The target is a C6 domain-containing protein from Strongyloidea.

Target sequence: MSTLILLLSFLVYSVNTLPPKGCTSCLMVPVERHPHSGGFEVQKVIDAKGCFTQRLKCRGNKPNADTFVQFNQGSSGFLAHGEQEVKLECTNDGQWQFAHSGSESITVESMACLST

Starting nanobody, numbered sequentially along the chain: EVQLVESGGGLVQPGGSLRLSCAASGFISGIIRMAWYRQAPGKGRELVAGILRSVIYAYADSVKGRFTISRDNAKNTLYLQMNSLRPEDTAVYYCAAGKIYSSNGEFRQHWGQGTLVTVSS

A model of the two together, with the target as the first chain:
């Protein structure tokens, strides 16, 4: 396949996705580390729509410890018995949002993993 | 409904001490987290210290060794003992309490009105 054909295909693909999705403009949400933070893993991946997602897995410091994922320095969050995972989605406006079934979306600017 | 009332702020010289109190009243069952935040002029609100259930889970790096958070469950009162105060500790200090409000573990934070601490010579 000629280099010109590949370049044209790339250009058509880029134009067909315009305007560029703001959902690839999100920077990683900072994860704050505190003295009693649990073990955590953070990943940023691209979903099937081509948008950024960020996942935080939060583990307790000991067996059966509760975990608390804190958003925005404690303005909101989730308590679970044992480890939990939260997923953020980058919106077309370039904001990380957390949406949970039955809850309003939360714009997330920071998070932490806490353990009891 | 939870009500949080802070007290104990004031003007103090550098090196001095203050003790902040936060009295919780109203519908206080289900509070699992209490914390102190502060907001300096022109800055965002930052976590100073927090208790999750019975565990002190955080102190800001800038206050470690100088500030002590504690809670008196019998009085439903949160305290912040502030020693060796510095001018950069000047801020409005807010008490916050988190309650679980749904079966999926989601909680809501309630805020006090704040108390001003000014550290200046």
């Amino acid at each position: 396949m000629s280099t010109l054909i590949l370049l044209l295909s790339f250009l058509v693909y880029s134009v067909n996705t315009l305007p560029p999705k703001g959902c690839t403009s999100c920077l990683m949400v900072p994860v704050e580390r505190h003295p009693h933070s649990g073990g955590f893993e953070v990943q940023k991946v691209i979903d099937a729509k081509g948008c950024f997602t960020q996942r935080l897995k939060c583990r307790g410091n000991k067996p059966n410890a509760d975990t608390f994922v804190q958003f925005n320095q404690g303005s909101s969050g989730f308590l679970a018995h044992g480890e939990q995972e939260v997923k953020l989605e980058c919106t077309n406006d370039g904001q990380w949002q957390f949406a949970h079934s039955g809850s309003e979306s939360i714009t997330v600017e920071s998070m932490a993993c806490l353990s009891t | 409904e939870v009500q949080l009332v802070e007290s104990g702020g004031g003007l103090v010289q550098p090196g001095g001490s203050l003790r902040l109190s936060c009295a919780a009243s109203g519908f206080i069952s289900g509070i699992i987290r209490m914390a102190w935040y502060r907001q300096a002029p022109g800055k965002g609100r930052e976590l100073v210290a927090g208790i999750l259930r019975s565990v002190i889970y955080a102190y800001a790096d800038s206050v470690k060794g100088r500030f002590t958070i504690s809670r008196d469950n019998a009085k439903n009162t949160l305290y912040l003992q502030m020693n060796s105060l510095r001018p950069e500790d000047t801020a409005v200090y807010y008490c916050a309490a988190g309650k679980i409000y749904s079966s999926n573990g989601e909680f809501r934070q309630h805020w006090g009105q704040g108390t001003l601490v000014t550290v200046s010579s």

All structures and binding effects described here are computed, not measured.

The first mutant is R53G+Q109R. Binder R53, in CDR2, forms a salt bridge with target D66 and touches T116, while Q109, in CDR3, lies against target G74 and S75, hydrogen-bonding to the G74 backbone. Computationally, the mutant binds less favorably than the starting design. No reliable pose emerges, and neither mutation can be singled out.

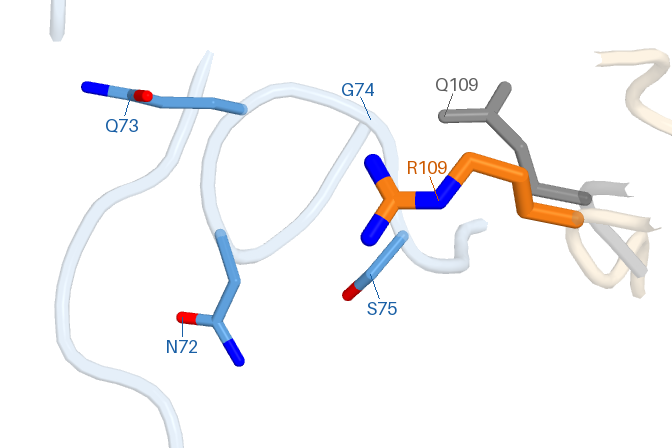
Q109R beside target Q73, G74 and S75, with the old side chain gray, the new one orange and target residues blue. The close-ups each come from a single predicted structure, whose polar contacts are dashed; a bond that most other predictions lack is treated as absent in the text.

Q109H changes only the glutamine facing target G74 and S75. Predicted association is on par with the starting design, which remains the running best. Histidine keeps the hydrogen bond to G74 and the contact with S75, probably making it an equivalent substitute.

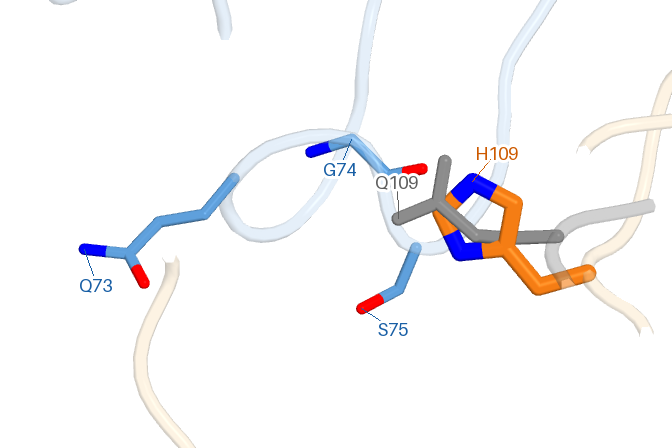
Q109H beside target G74 and S75.

R33S removes a CDR1 arginine that rests on target F68 and hydrogen-bonds to Q70. Modeling suggests that the binder retains its affinity, and the running best is unchanged. Serine makes no persistent target contact, but binder Q109 gains a backbone hydrogen bond with target S75, which may compensate.

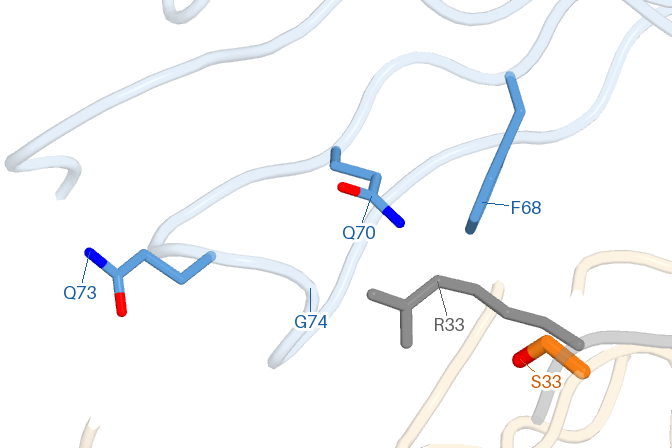
R33S near target F68 and Q70.

I56Q+G105V alters a CDR2 isoleucine that grazes target H36 and a CDR3 glycine whose backbone pairs with target L79. Computed binding is weaker than for the running best, and the binder cannot be placed reliably. A branched valine may disturb the backbone pairing, although its effect is not isolated.

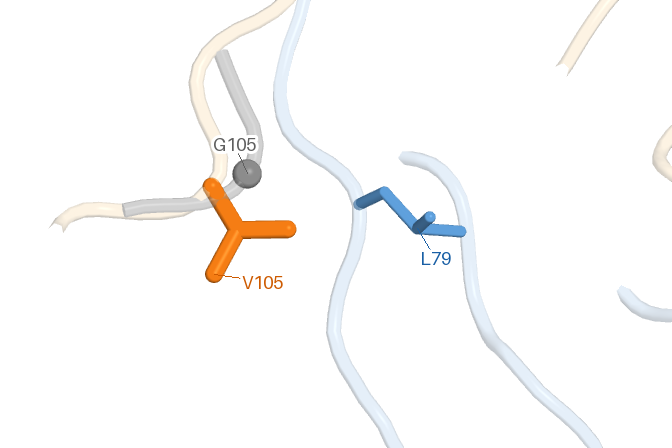
G105V beside target L79.

Y57Q replaces a CDR2 tyrosine lying against target H36 and L114. Predicted association is favored, and this mutant becomes the running best. Glutamine still touches L114 and adds a hydrogen bond to target Q70, while binder L47 meets target Q73. A flexible amide may suit this partly polar surface better than a bulky ring.

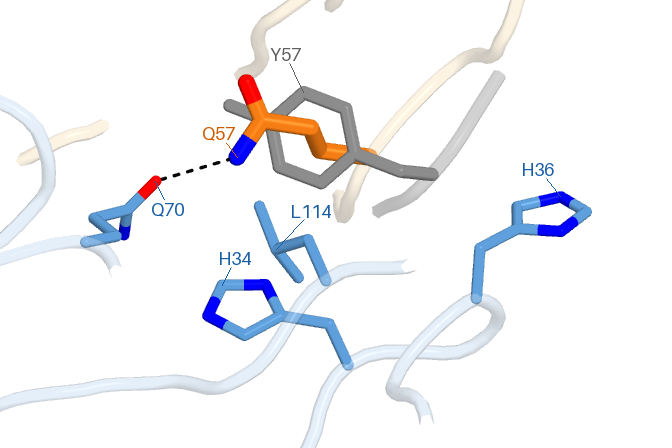
Y57Q among target H36, Q70 and L114.

L52D puts aspartate in place of a CDR2 leucine that contacts target F68, L114 and T116. Modeling suggests a large loss of affinity relative to the running best. No dependable pose is found, but burying a charge against this largely nonpolar patch is likely to be costly.

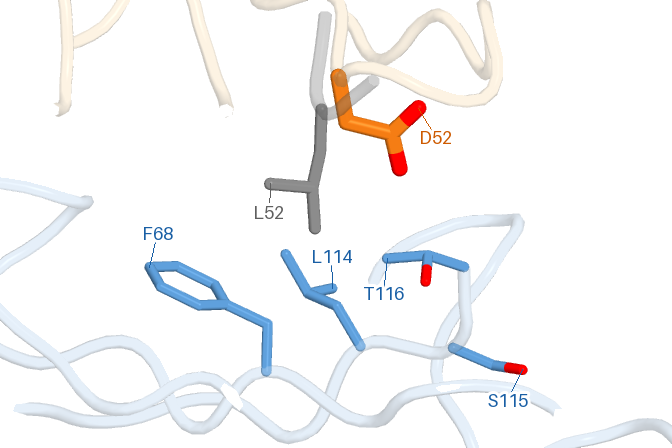
L52D, overlaid on the earlier design's pose, near target F68, L114 and T116.

Q109N shortens the side chain facing target G74 and S75 by one methylene. Computationally, the mutant binds far more favorably and becomes the running best. N109 pairs backbone to backbone with S75, binder R33 hydrogen-bonds to the G74 backbone, and binder R53 reaches target F68. Some contacts disappear, including the bond from binder Q57 to target Q70. The shorter amide may let CDR3 settle more closely along the target strand.

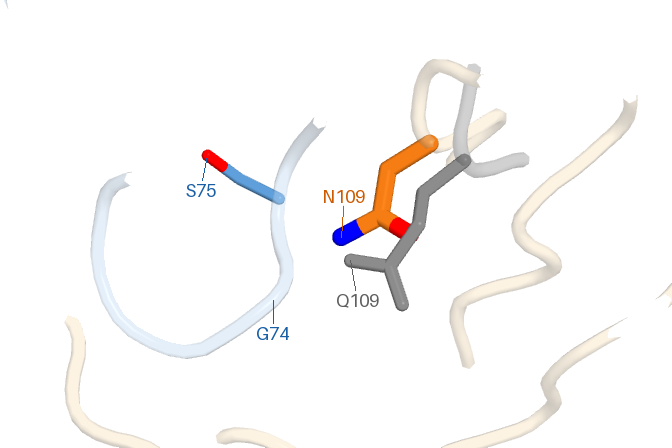
Q109N beside target G74 and S75.

I32P+E106F changes a CDR1 isoleucine touching target F68 and L79, and a CDR3 glutamate that touches target F78 and hydrogen-bonds to H100. Predicted association is strongly disfavored relative to the running best. Phenylalanine spans target S76, F78, H100 and I106, but proline keeps only L79, and contacts shift elsewhere. Proline may distort CDR1, though this pair cannot separate the two effects.

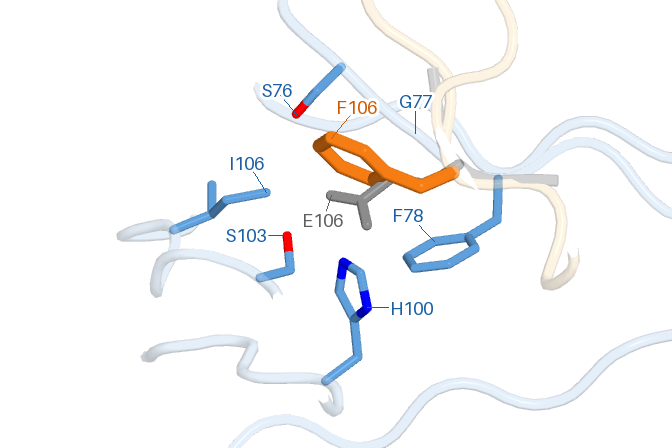
E106F among target S76, F78, H100 and I106.

I56Q+N104D replaces binder I56, now against target H36 and T116, and CDR3 residue N104, which touches target F78. Modeling suggests that the binder loses much of its affinity. With no trustworthy pose, reduced nonpolar contact and a new charge beside F78 are both possible causes.

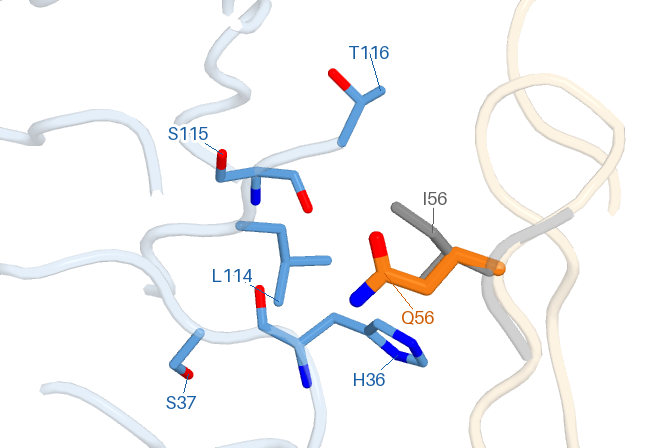
I56Q, overlaid on the earlier design's pose, near target H36 and T116.

E106M exchanges the glutamate facing target F78 and H100 for a flexible, nonpolar residue. Computed binding is less favorable than for the running best. Methionine touches target F78 and I106 but gives up H100, which hydrogen-bonds to binder N104 instead. Hydrophobicity alone appears insufficient here.

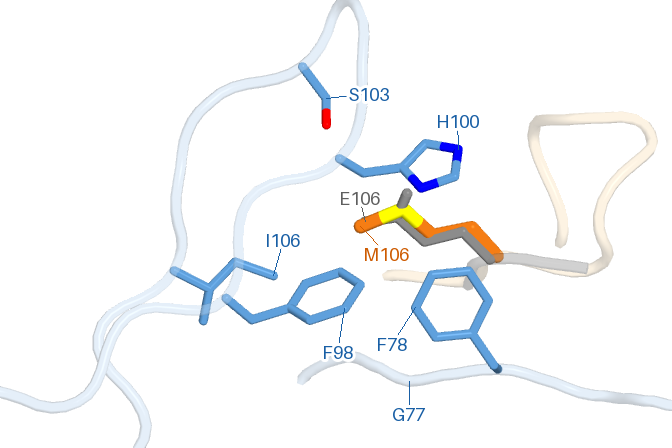
E106M near target F78, H100 and I106.

A58L+E106F enlarges a CDR2 alanine that just brushes target H34 and again replaces the glutamate facing target F78 and H100. Predicted association is favored, and both mutations enter the running best. Leucine contacts target H34 and L114, while phenylalanine covers S76, F78, H100 and I106. Either or both may help by burying more surface. The contrast with I32P+E106F points to proline as the likelier cause of that earlier loss.

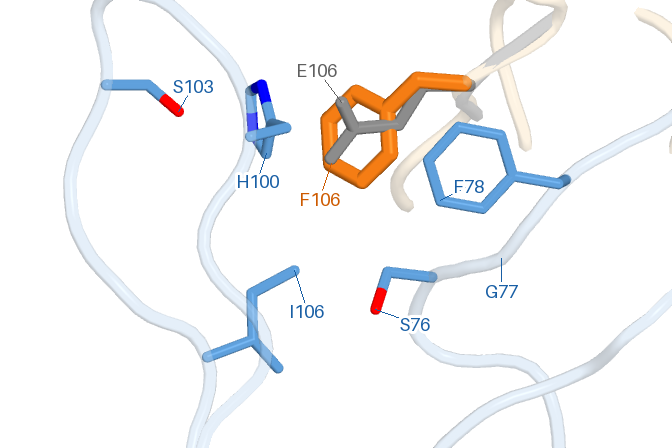
E106F beside target S76, F78, H100 and I106.

F107H+R108Q alters adjacent CDR3 residues: F107 lies along target S76, G77 and F78, pairing with the G77 backbone, and R108 touches S76. Modeling suggests that the binder loses affinity relative to the running best. The new residues keep the same contacts, leaving the loss unexplained.

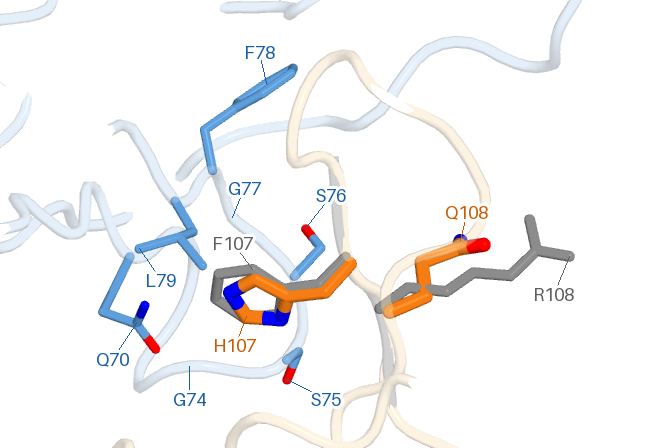
F107H+R108Q along target S76, G77 and F78.

R53I replaces the arginine that forms a salt bridge with target D66 and leans on F68. Computationally, the mutant binds comparably to the running best and is not carried forward. Isoleucine keeps only the F68 contact, suggesting that the salt bridge is dispensable.

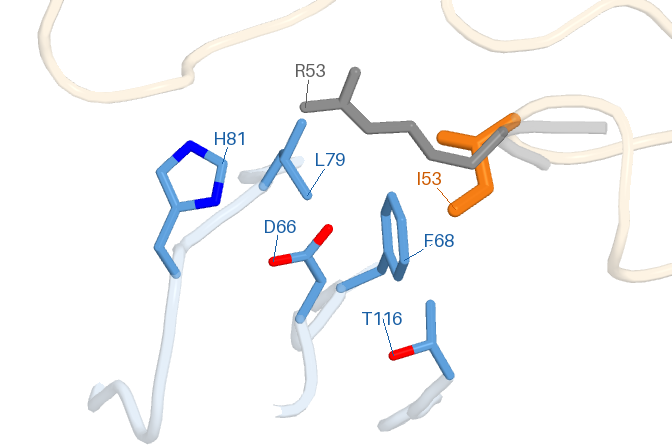
R53I near target D66 and F68.

F106N substitutes a small amide for the ring covering target S76, F78, H100 and I106. Predicted association is strongly disfavored relative to the running best. Asparagine reaches only F78, and binder R108 loses target S76. The ring's broad coverage therefore seems important.

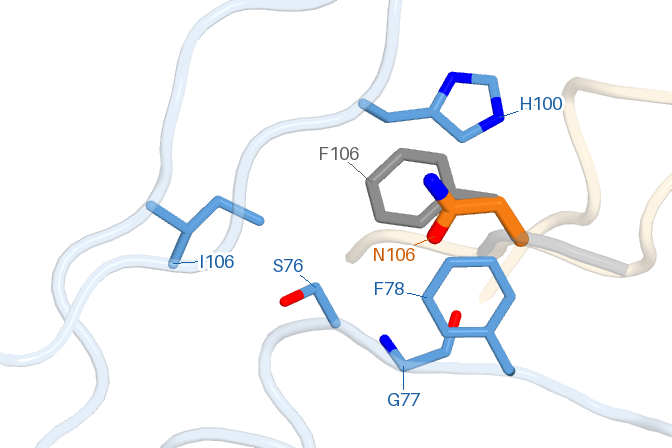
F106N among target S76, F78, H100 and I106.

R33T+L52M changes the arginine now hydrogen-bonded to target Q70 and the Q73 and G74 backbones, along with the leucine on target F68. Modeling suggests lower affinity than for the running best. Methionine contacts target F68, Q70 and L114, whereas threonine only skims F68. The lost hydrogen bonds may be responsible, but R33S is tolerated in the starting design, and methionine could also contribute.

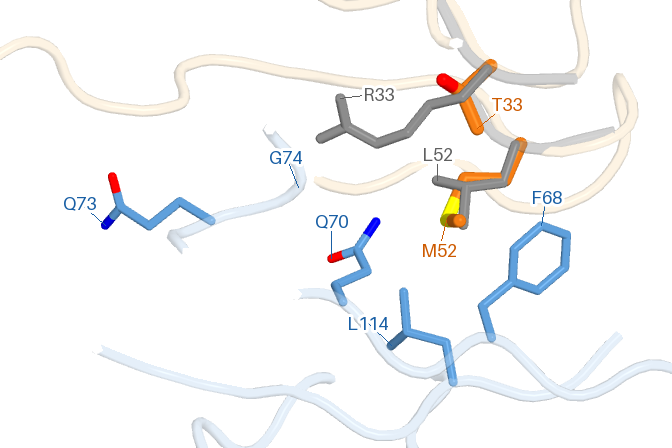
R33T+L52M near target F68, Q70, Q73, G74 and L114.

F106S+F107H replaces both CDR3 phenylalanines, which together cover target S76 to F78, H100 and I106. Computationally, the mutant binds far less favorably than the running best, and no reliable pose results. Removing so much nonpolar surface probably loosens the loop's hold, consistent with the earlier predicted losses involving these positions.

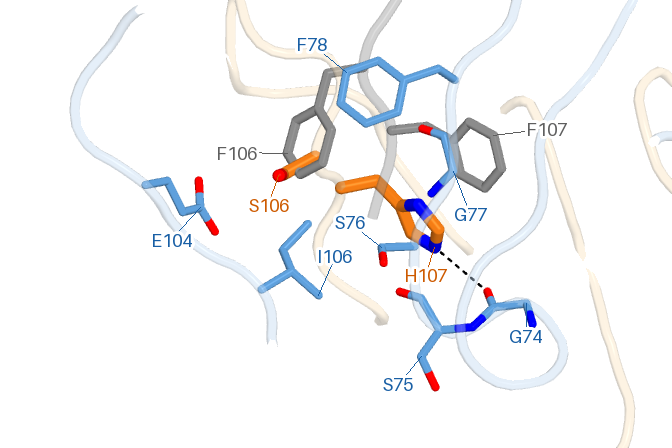
F106S+F107H near target S76, G77, F78 and I106.

I56L moves the branch point of the CDR2 side chain touching target H36, F68 and T116. Predicted association is on par with the running best, so isoleucine is retained. Leucine keeps H36 and T116 but not F68, suggesting some tolerance for different aliphatic shapes.

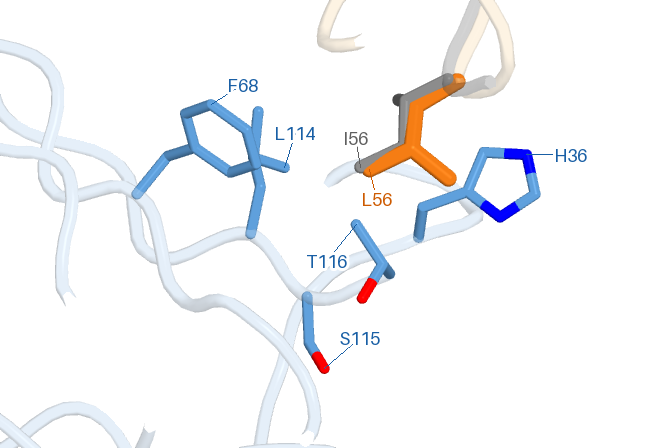
I56L near target H36, F68 and T116.

The overall best design carries Y57Q+A58L+E106F+Q109N and is predicted to bind far more favorably than the start: EVQLVESGGGLVQPGGSLRLSCAASGFISGIIRMAWYRQAPGKGRELVAGILRSVIQLYADSVKGRFTISRDNAKNTLYLQMNSLRPEDTAVYYCAAGKIYSSNGFFRNHWGQGTLVTVSS

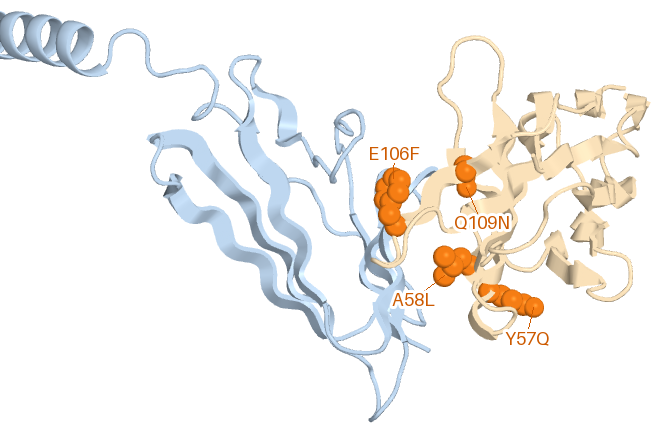
The final complex, with the target pale blue, the binder pale orange and side chains that differ from the start as orange spheres.

The predictions favor a CDR3 that pairs with the target strand, joining the backbones of binder G105, F107 and N109 to target L79, G77 and S75. They prefer phenylalanine at binder position 106, probably also at 107, and a short amide at 109. In CDR2, they favor glutamine at 57 and support aliphatic residues at 52, 56 and 58 against target F68, H36, H34 and L114. Binder R33, Y37 and L47 supply hydrogen bonds around target Q70, Q73 and G74, while binder position 53 can do without its salt bridge. The predictions argue against aspartate at 52 and against methionine or small polar residues at 106. Proline at 32 and valine at 105 are also suspect, although each appears only alongside another mutation.